An antibody Fv against a bacterial DUF4406 protein

The target is a bacterial DUF4406 domain-containing protein, possibly just one domain of it. The site spans a loop with an aromatic side chain, a helix rich in charges, a neighbouring stretch of helix and loop, and the C-terminus.

Target sequence: MGGCKIKERIYISGAITGTFDYIDRFAKAQKRLEEQGYSVINPVSVNSAMPNDTSYEEYMEMAFTMLGMCGSIYMLSGWEKSCGANREYGYALAKDKIIIMEEAE

Starting antibody: VH: EVQLVESGGGLVQPGGSLRLSCAASGFTSKFSIIHWVRQAPGKGLEWVSAIDSFEDNTYYADSVKGRFTISRDNSKNTLYLQMNSLRAEDTAVYYCARQSIFSPYTYLITWVWGQGTLVTVSS VL: DIQMTQSPSSLSASVGDRVTITCQASQDISDNLNWYQQKPGKAPKLLIYDADYLQTGVPSRFSGSGSGTDFTFTISSLQPEDIATYYCQQYYGSPRTFGQGTKVEIK

Predicted structure:
């Protein structure tokens, strides 16, 4: 571990309900952030491995753990409509995370 | 890894009904979106319908709204497309396609397509 | 609905040629555009997602570019196995819509 520089770690936050394009949008955000040199935590990818009976609150506990590992949060446009994303945003504010907003087209 | 198999296609008269099935092998996460896409003989692809596996929200192309219904049977890992009031222009090969995002090696969109099932609407 | 217009509708080229296909959207779709390859009798295969990202396992001779309304798909050196019909698809709006397709043949 000595001598290795750890990349800036960033968590992607956004709506997964009310749209059918969220898989595309989370994947796009991840690729763009990786190109900028970030180490990305993508909760859609992580949550995909969980059993289908995982509860909303279990997902939120995982989200706060993952976000706690990150210095930055990336808010997808339209996040304001998502309860989970708003909770993540509030956590990021309270913990002084760097907040980056996706530009609306 | 995951495979999709469509079934239920066949010959039907105008005004008739068919139910297409799309069976998935293996585990399918609720963080996926499953689509129906059709292709008329000698023509291009046309998106028909989608269902998100998280809350079962459904989406339809205008050409099929009110006539087609997409649904899931979680106990059998199977997706359905109920097609009613069929018209000649509904004649096509119908594909189901599952969209998901995969980790741990890449965060790429993963698409799995079935082989297609032919629906012919003719007198 | 967002209309997707591909050009040309078909083309014929020699092995090794650079092939270019364009796709135009009826409104700004950012880079929310995918490219598919479909061989006769087969299901479509995703090649390029989000305008310019190469799907895992797709040869590097395939590429895409563009944003907004104008998009380009390129095969840098056409191979015999690239004979297929190519489609763009937008996912910016509902319903998702495909271009009309471009049939690529070898001379």
């Amino acid at each position: 571990m000595g001598g290795c520089k750890i990349k800036e770690r960033i968590y992607i936050s956004g709506a997964i309900t009310g749209t059918f394009d969220y898989i595309d949008r989370f994947a796009k955000a991840q690729k763009r952030l990786e190109e900028q040199g970030y180490s990305v935590i993508n909760p859609v990818s992580v949550n995909s491995a969980m059993p289908n009976d995982t509860s909303y609150e279990e997902y939120m506990e995982m989200a706060f753990t993952m976000l706690g590992m990150c210095g930055s949060i990336y808010m997808l446009s339209g996040w304001e409509k998502s309860c989970g994303a708003n909770r993540e945003y509030g956590y990021a504010l309270a913990k002084d995370k760097i907040i980056i907003m996706e530009e609306a087209e | 890894e995951v495979q999709l198999v469509e079934s239920g296609g066949g010959l039907v008269q105008p005004g008739g009904s068919l139910r297409l099935s799309c069976a998935a092998s293996g585990f399918t996460s609720k963080f996926s979106i499953i689509h129906w896409v059709r292709q008329a003989p000698g023509k291009g692809l046309e998106w028909v319908s989608a269902i998100d596996s998280f809350e079962d929200n459904t989406y339809y192309a205008d050409s099929v709204k009110g006539r087609f219904t997409i649904s899931r049977d979680n106990s059998k890992n199977t997706l359905y497309l109920q097609m009613n009031s069929l018209r000649a222009e509904d004649t096509a090969v119908y594909y189901c396609a599952r969209q998901s995002i995969f980790s741990p090696y890449t965060y790429l969109i993963t698409w799995v397509w079935g082989q297609g099932t032919l629906v012919t609407v003719s007198s | 609905d967002i209309q997707m217009t591909q050009s040309p509708s078909s083309l014929s080229a020699s092995v090794g040629d650079r092939v270019t296909i364009t796709c135009q959207a009826s409104q700004d779709i950012s880079d929310n555009l995918n490219w598919y390859q479909q061989k006769p009798g087969k299901a479509p295969k995703l090649l390029i997602y989000d305008a310019d990202y190469l799907q895992t396992g797709v040869p590097s001779r395939f590429s895409g570019s563009g944003s907004g309304t104008d998009f380009t798909f390129t095969i840098s050196s056409l191979q015999p196995e690239d004979i297929a019909t190519y489609y763009c698809q937008q996912y910016y709006g509902s319903p998702r819509t495909f271009g009309q397709g471009t049939k690529v043949e070898i001379k």

Every structure and binding effect here comes from computer prediction, not measurement. Numbering runs sequentially along each chain. Antibody residues are marked VH or VL; unmarked residues belong to the target.

Round 1. VH Asp52→Asn changes a CDR-H2 residue with no stable target contact. Predicted binding is stronger, and the change stays. The asparagine hydrogen-bonds to the backbone of Ile16 and Thr19, and VH Tyr59 also engages Thr19. Unlike aspartate, an amide can donate hydrogen bonds, which probably suits this loop.

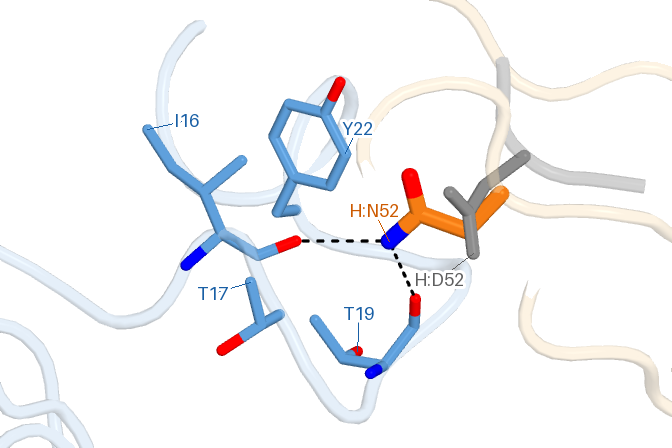
VH Asp52→Asn near Ile16 and Thr19, with the old side chain gray, the new one orange and target residues blue. Throughout, dashed lines are the polar contacts of just the one model drawn; the text counts only contacts that most of the models share.

Round 2. VH Ser29→Asp, VH Phe31→Trp and VL Asp31→His come together. The serine hydrogen-bonds to Ser48's backbone, the phenylalanine rests against Ile16, Val44, Asn47, Ser48 and Tyr59, and the aspartate pairs with Lys28 and Arg32. The variant scores far below the best design so far. It has no reliable placement, so crowding by tryptophan or lost salt bridges are only guesses.

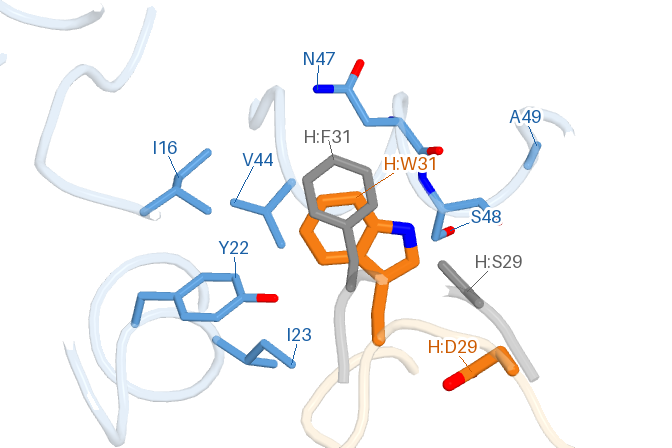
VH Phe31→Trp and VH Ser29→Asp near Ile16, Val44, Asn47 and Ser48.

Round 3. VH Ser32→Trp alters a residue whose backbone bonds to Tyr22. VL Asp31→Gln replaces the partner of Lys28 and Arg32, and VL Asp50→Gln another neighbour of Lys28. The result is a large predicted loss. The complex is again too uncertain to read, but added bulk or the removal of acids facing basic residues could be responsible.

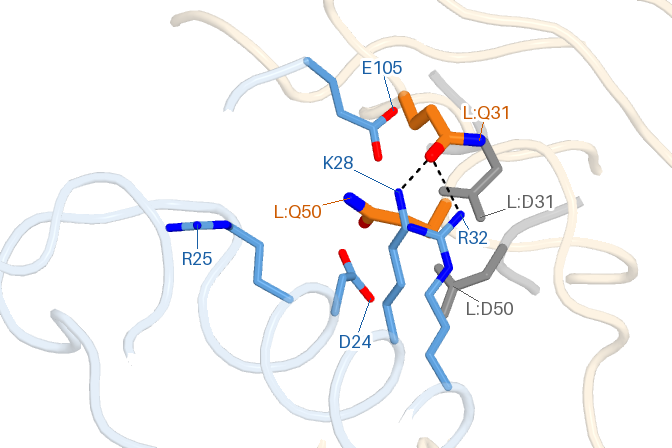
VL Asp31→Gln and VL Asp50→Gln near Lys28 and Arg32.

Round 4. VL Ser94→Thr and VL Arg96→Trp change CDR-L3 residues touching Phe20; the arginine also bonds to its backbone and forms a salt bridge with Asp24. This pair is predicted to bind much worse. Threonine keeps its contact, whereas tryptophan only grazes Phe20 and cannot pair with Asp24, making it the likelier cause.

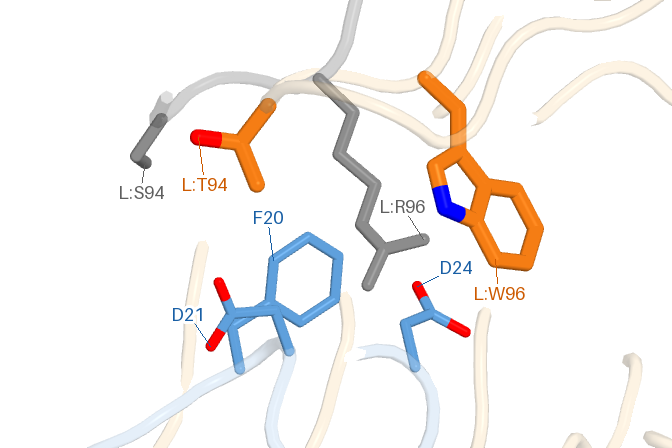
VL Arg96→Trp and VL Ser94→Thr near Phe20 and Asp24.

Round 5. VH Pro104→Gly changes a CDR-H3 residue that brushes Ser45. VL Tyr53→Arg replaces a CDR-L2 ring that touches Lys31 and hydrogen-bonds to Arg32 and Glu35. The pair outperforms the best design so far in silico and is kept. Arginine retains Lys31 and forms a salt bridge with Glu35, glycine makes no lasting contact, and VH His35 now meets Phe20. The charge pair may help, as may a more flexible loop.

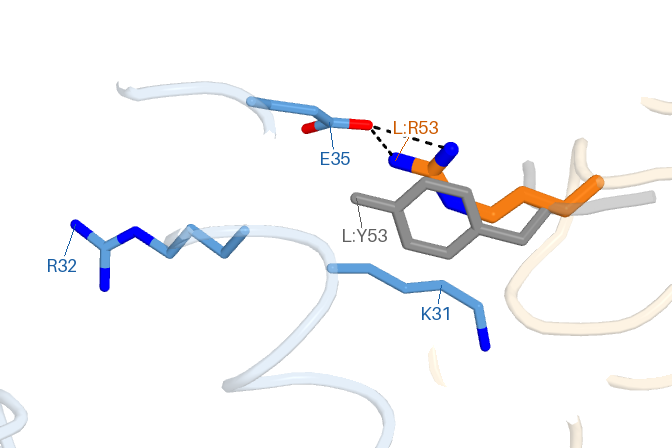
VL Tyr53→Arg beside Lys31, Arg32 and Glu35.

Round 6. VH Lys30→Arg changes a CDR-H1 residue that bonds to the backbone of Asn52 and Thr54 and leans on Tyr59, while VL Ser94→Tyr enlarges a neighbour of Phe20. Predicted binding is much weaker. Arginine preserves lysine's contacts. Tyrosine adds a bond to Asp21, but VH His35 loses Phe20, suggesting that the extra bulk disturbs the packing there.

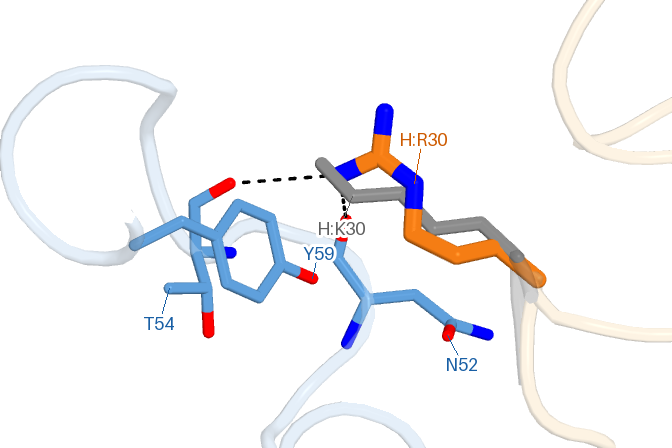
VH Lys30→Arg beside Asn52, Thr54 and Tyr59.

Round 7. VH Lys30→Arg returns, at the same contact with Asn52, Thr54 and Tyr59. With it come VH Glu55→Asp, which touches Thr17 and bonds to Gly18's backbone, and VL Asn32→Tyr, which hydrogen-bonds to Lys28. Together they give a predicted gain and are carried forward. Both VH positions keep their contacts, while the tyrosine lies against Lys28 and hydrogen-bonds to Glu105. Its longer reach is a plausible, though not isolated, cause. Arginine is evidently tolerated, pointing further to VL Tyr94 in round 6.

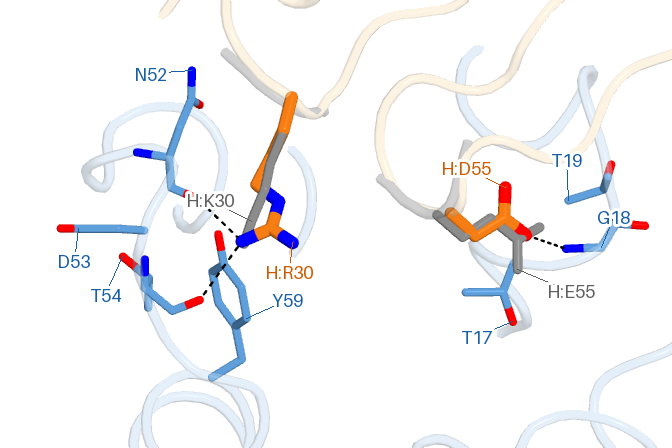
VH Lys30→Arg and VH Glu55→Asp near Thr17, Gly18, Asn52, Thr54 and Tyr59.

Round 8. VL Ser30→Tyr replaces a hydrogen-bond partner of Glu105, and VL Arg96→Val the residue contacting Phe20 and Asp24. The design scores far below the best so far. Tyrosine bonds to Glu105's backbone and valine still touches Phe20, but the Asp24 salt bridge disappears, a likely cost shared with round 4.

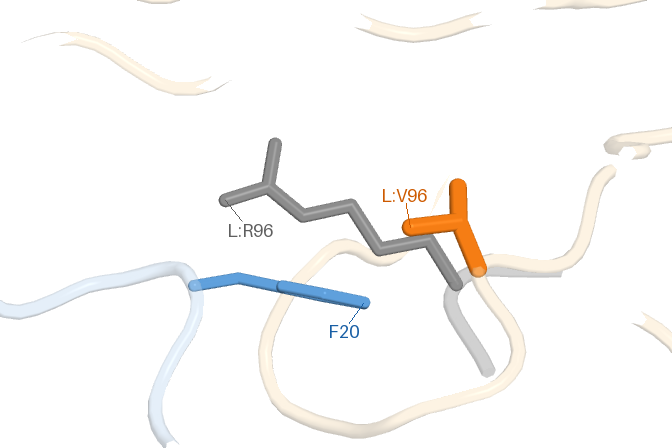
VL Arg96→Val beside Phe20, with the old binder overlaid on the new pose.

Round 9. VH Ser29→Thr changes a residue lightly touching Ser48 and Asn52. VL Tyr32→Gln replaces the ring between Lys28 and Glu105, and VL Asp50→Lys reverses a charge now paired with Lys28. A large predicted loss follows. Threonine bonds to Ser48's backbone, but glutamine only skims Asp24, and VL Asp31 loses Arg32. The new lysine sits against Lys28, where repulsion is likely.

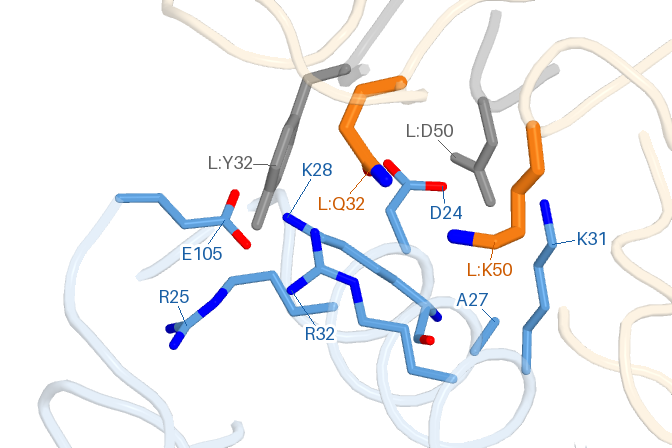
VL Tyr32→Gln and VL Asp50→Lys near Asp24, Lys28 and Glu105.

Round 10. VH Phe54→Asn replaces a CDR-H2 ring lying against Ile16, Thr17 and Tyr59, and VL Asp50→Asn neutralizes Lys28's partner. The variant underperforms badly in silico. VH Asn54 keeps Ile16 and bonds to Tyr22 but gives up Thr17 and Tyr59, while VL Asn50 merely brushes Lys31. Either reduced packing or the missing salt bridge could explain the drop.

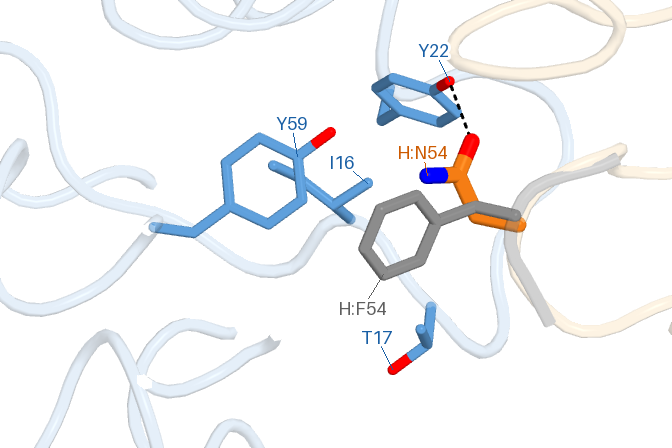
VH Phe54→Asn among Ile16, Thr17, Tyr22 and Tyr59.

Round 11. VH Arg30→Leu changes the residue holding Asn52, Thr54 and Tyr59, and VH Ile33→Tyr one nestled against Phe20 and Tyr22. These are predicted to bind far worse. The antibody shifts, leaving leucine just grazing Ser48, although tyrosine bonds to the backbone from Phe20 to Ile23. Those bonds apparently cannot repay the lost hold around Asn52.

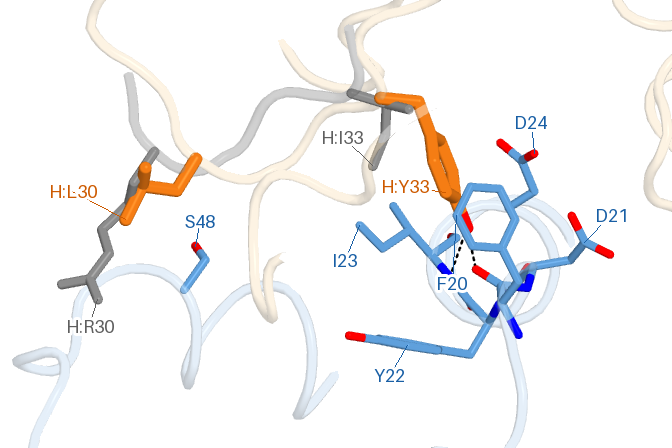
VH Ile33→Tyr and VH Arg30→Leu near Phe20, Ile23 and Ser48, with the old binder overlaid on the new pose.

Round 12. VH Phe31→Leu changes only the ring now seated among Tyr22, Asn47, Ser48 and Tyr59. Predicted binding is far weaker. Leucine touches Ile23 and Ser48, the antibody moves, and VH Thr28 and VH Arg30 lose their bonds to Asn52. Hydrophobicity alone seems insufficient: the ring's size and shape probably hold CDR-H1 in position.

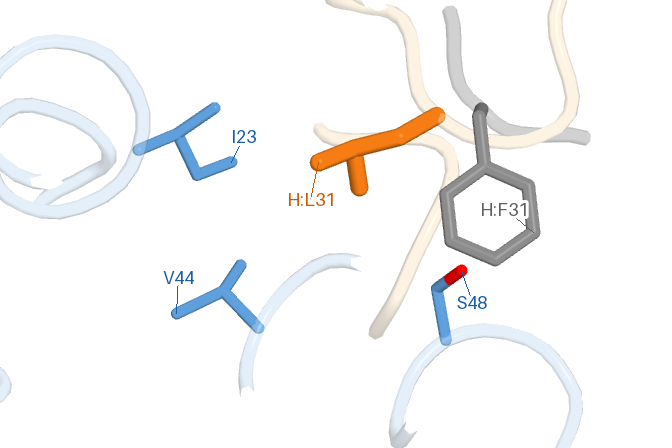
VH Phe31→Leu near Ile23, Val44 and Ser48, with the old binder overlaid on the new pose.

Round 13. VH Tyr107→Ser shrinks a CDR-H3 residue that bonds to Ile23's backbone and touches Phe26, Ala27, Asn42, Val44 and Ser45. Predicted binding is essentially unchanged, and the tyrosine stays. Serine makes no stable contact, while VH Phe31 trades Tyr22 for Ile16 and Val44. The contacts do not clearly explain this tolerance, a reminder that a well-connected residue can be dispensable.

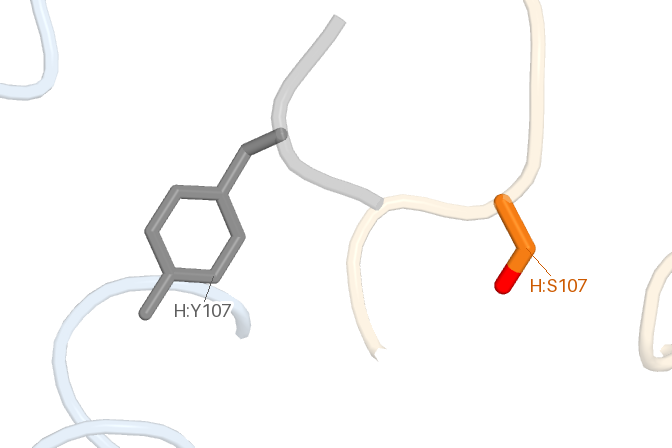
VH Tyr107→Ser, with the old binder overlaid on the new pose and no target residue close enough to draw.

Round 14. VL Tyr32→Trp changes the partner of Lys28 and Glu105, and VL Arg96→Val again replaces that of Phe20 and Asp24. The pair scores below the best design so far. Tryptophan keeps Lys28 but loses Glu105, and valine has no lasting contact. Both lost polar interactions may contribute.

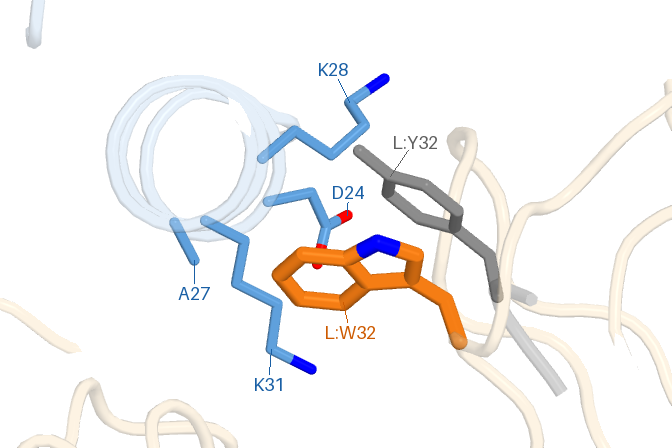
VL Tyr32→Trp near Asp24, Lys28 and Lys31, with the old binder overlaid on the new pose.

Round 15. VH Arg30→Thr shortens the side chain reaching Asn52, Thr54 and Tyr59, VH Thr106→Ser trims one skimming Ser45, and VL Arg96→Ser replaces the partner of Phe20 and Asp24. The predicted loss is large. VH Thr30 touches Asn52 and bonds to Tyr59 but drops the backbone bonds, and VH Ser106 bonds to Asn42. VL Ser96 keeps only Phe20, while Asp24 now lies near the like-charged VL Asp50. Losing either arginine may be costly.

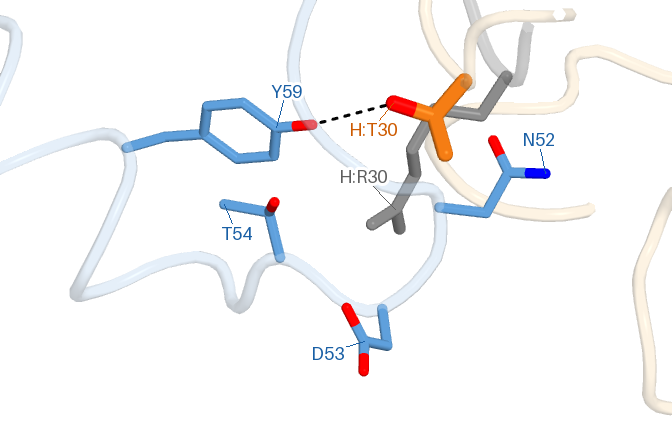
VH Arg30→Thr beside Asn52, Thr54 and Tyr59.

The best design overall comes from round 7, carrying VH Lys30→Arg, VH Asp52→Asn, VH Glu55→Asp, VH Pro104→Gly, VL Asn32→Tyr and VL Tyr53→Arg. It is predicted to bind far better than the starting antibody, with a confidently modelled interface.

Final antibody: VH: EVQLVESGGGLVQPGGSLRLSCAASGFTSRFSIIHWVRQAPGKGLEWVSAINSFDDNTYYADSVKGRFTISRDNSKNTLYLQMNSLRAEDTAVYYCARQSIFSGYTYLITWVWGQGTLVTVSS VL: DIQMTQSPSSLSASVGDRVTITCQASQDISDYLNWYQQKPGKAPKLLIYDADRLQTGVPSRFSGSGSGTDFTFTISSLQPEDIATYYCQQYYGSPRTFGQGTKVEIK

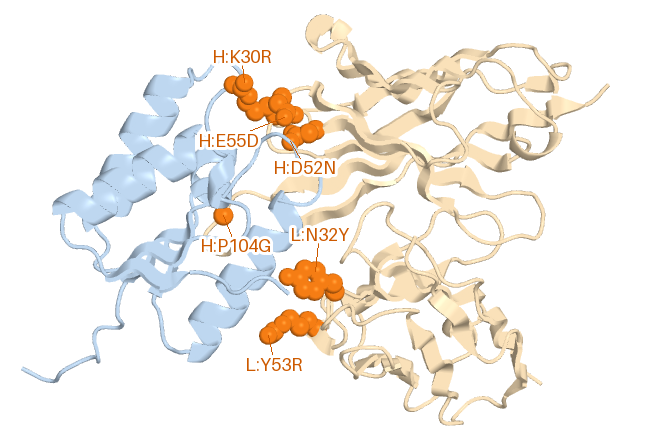
The final complex, with the target pale blue, the antibody pale orange and side chains that differ from the start as orange spheres.

The clearest preferences in these predictions come from single changes: phenylalanine at VH 31, between Tyr22, Ser48 and Tyr59, and asparagine at VH 52, facing the backbone of Ile16 and Thr19. The ring at VH 107 appears optional.

Combined changes suggest the rest. The predictions favor complementary charges along the helix: arginine at VL 96 for Asp24 and at VL 53 for Glu35, and aspartates at VL 31 and VL 50 for Lys28 and Arg32. They also favor lysine or arginine at VH 30 to reach Asn52 and Thr54, phenylalanine at VH 54 against Ile16 and Thr17, and tyrosine at VL 32 spanning Lys28 and Glu105. They argue against breaking those salt bridges, shrinking VH 30 or VH 31, and crowding Phe20 with larger rings at VH 33, VL 94 or VL 96.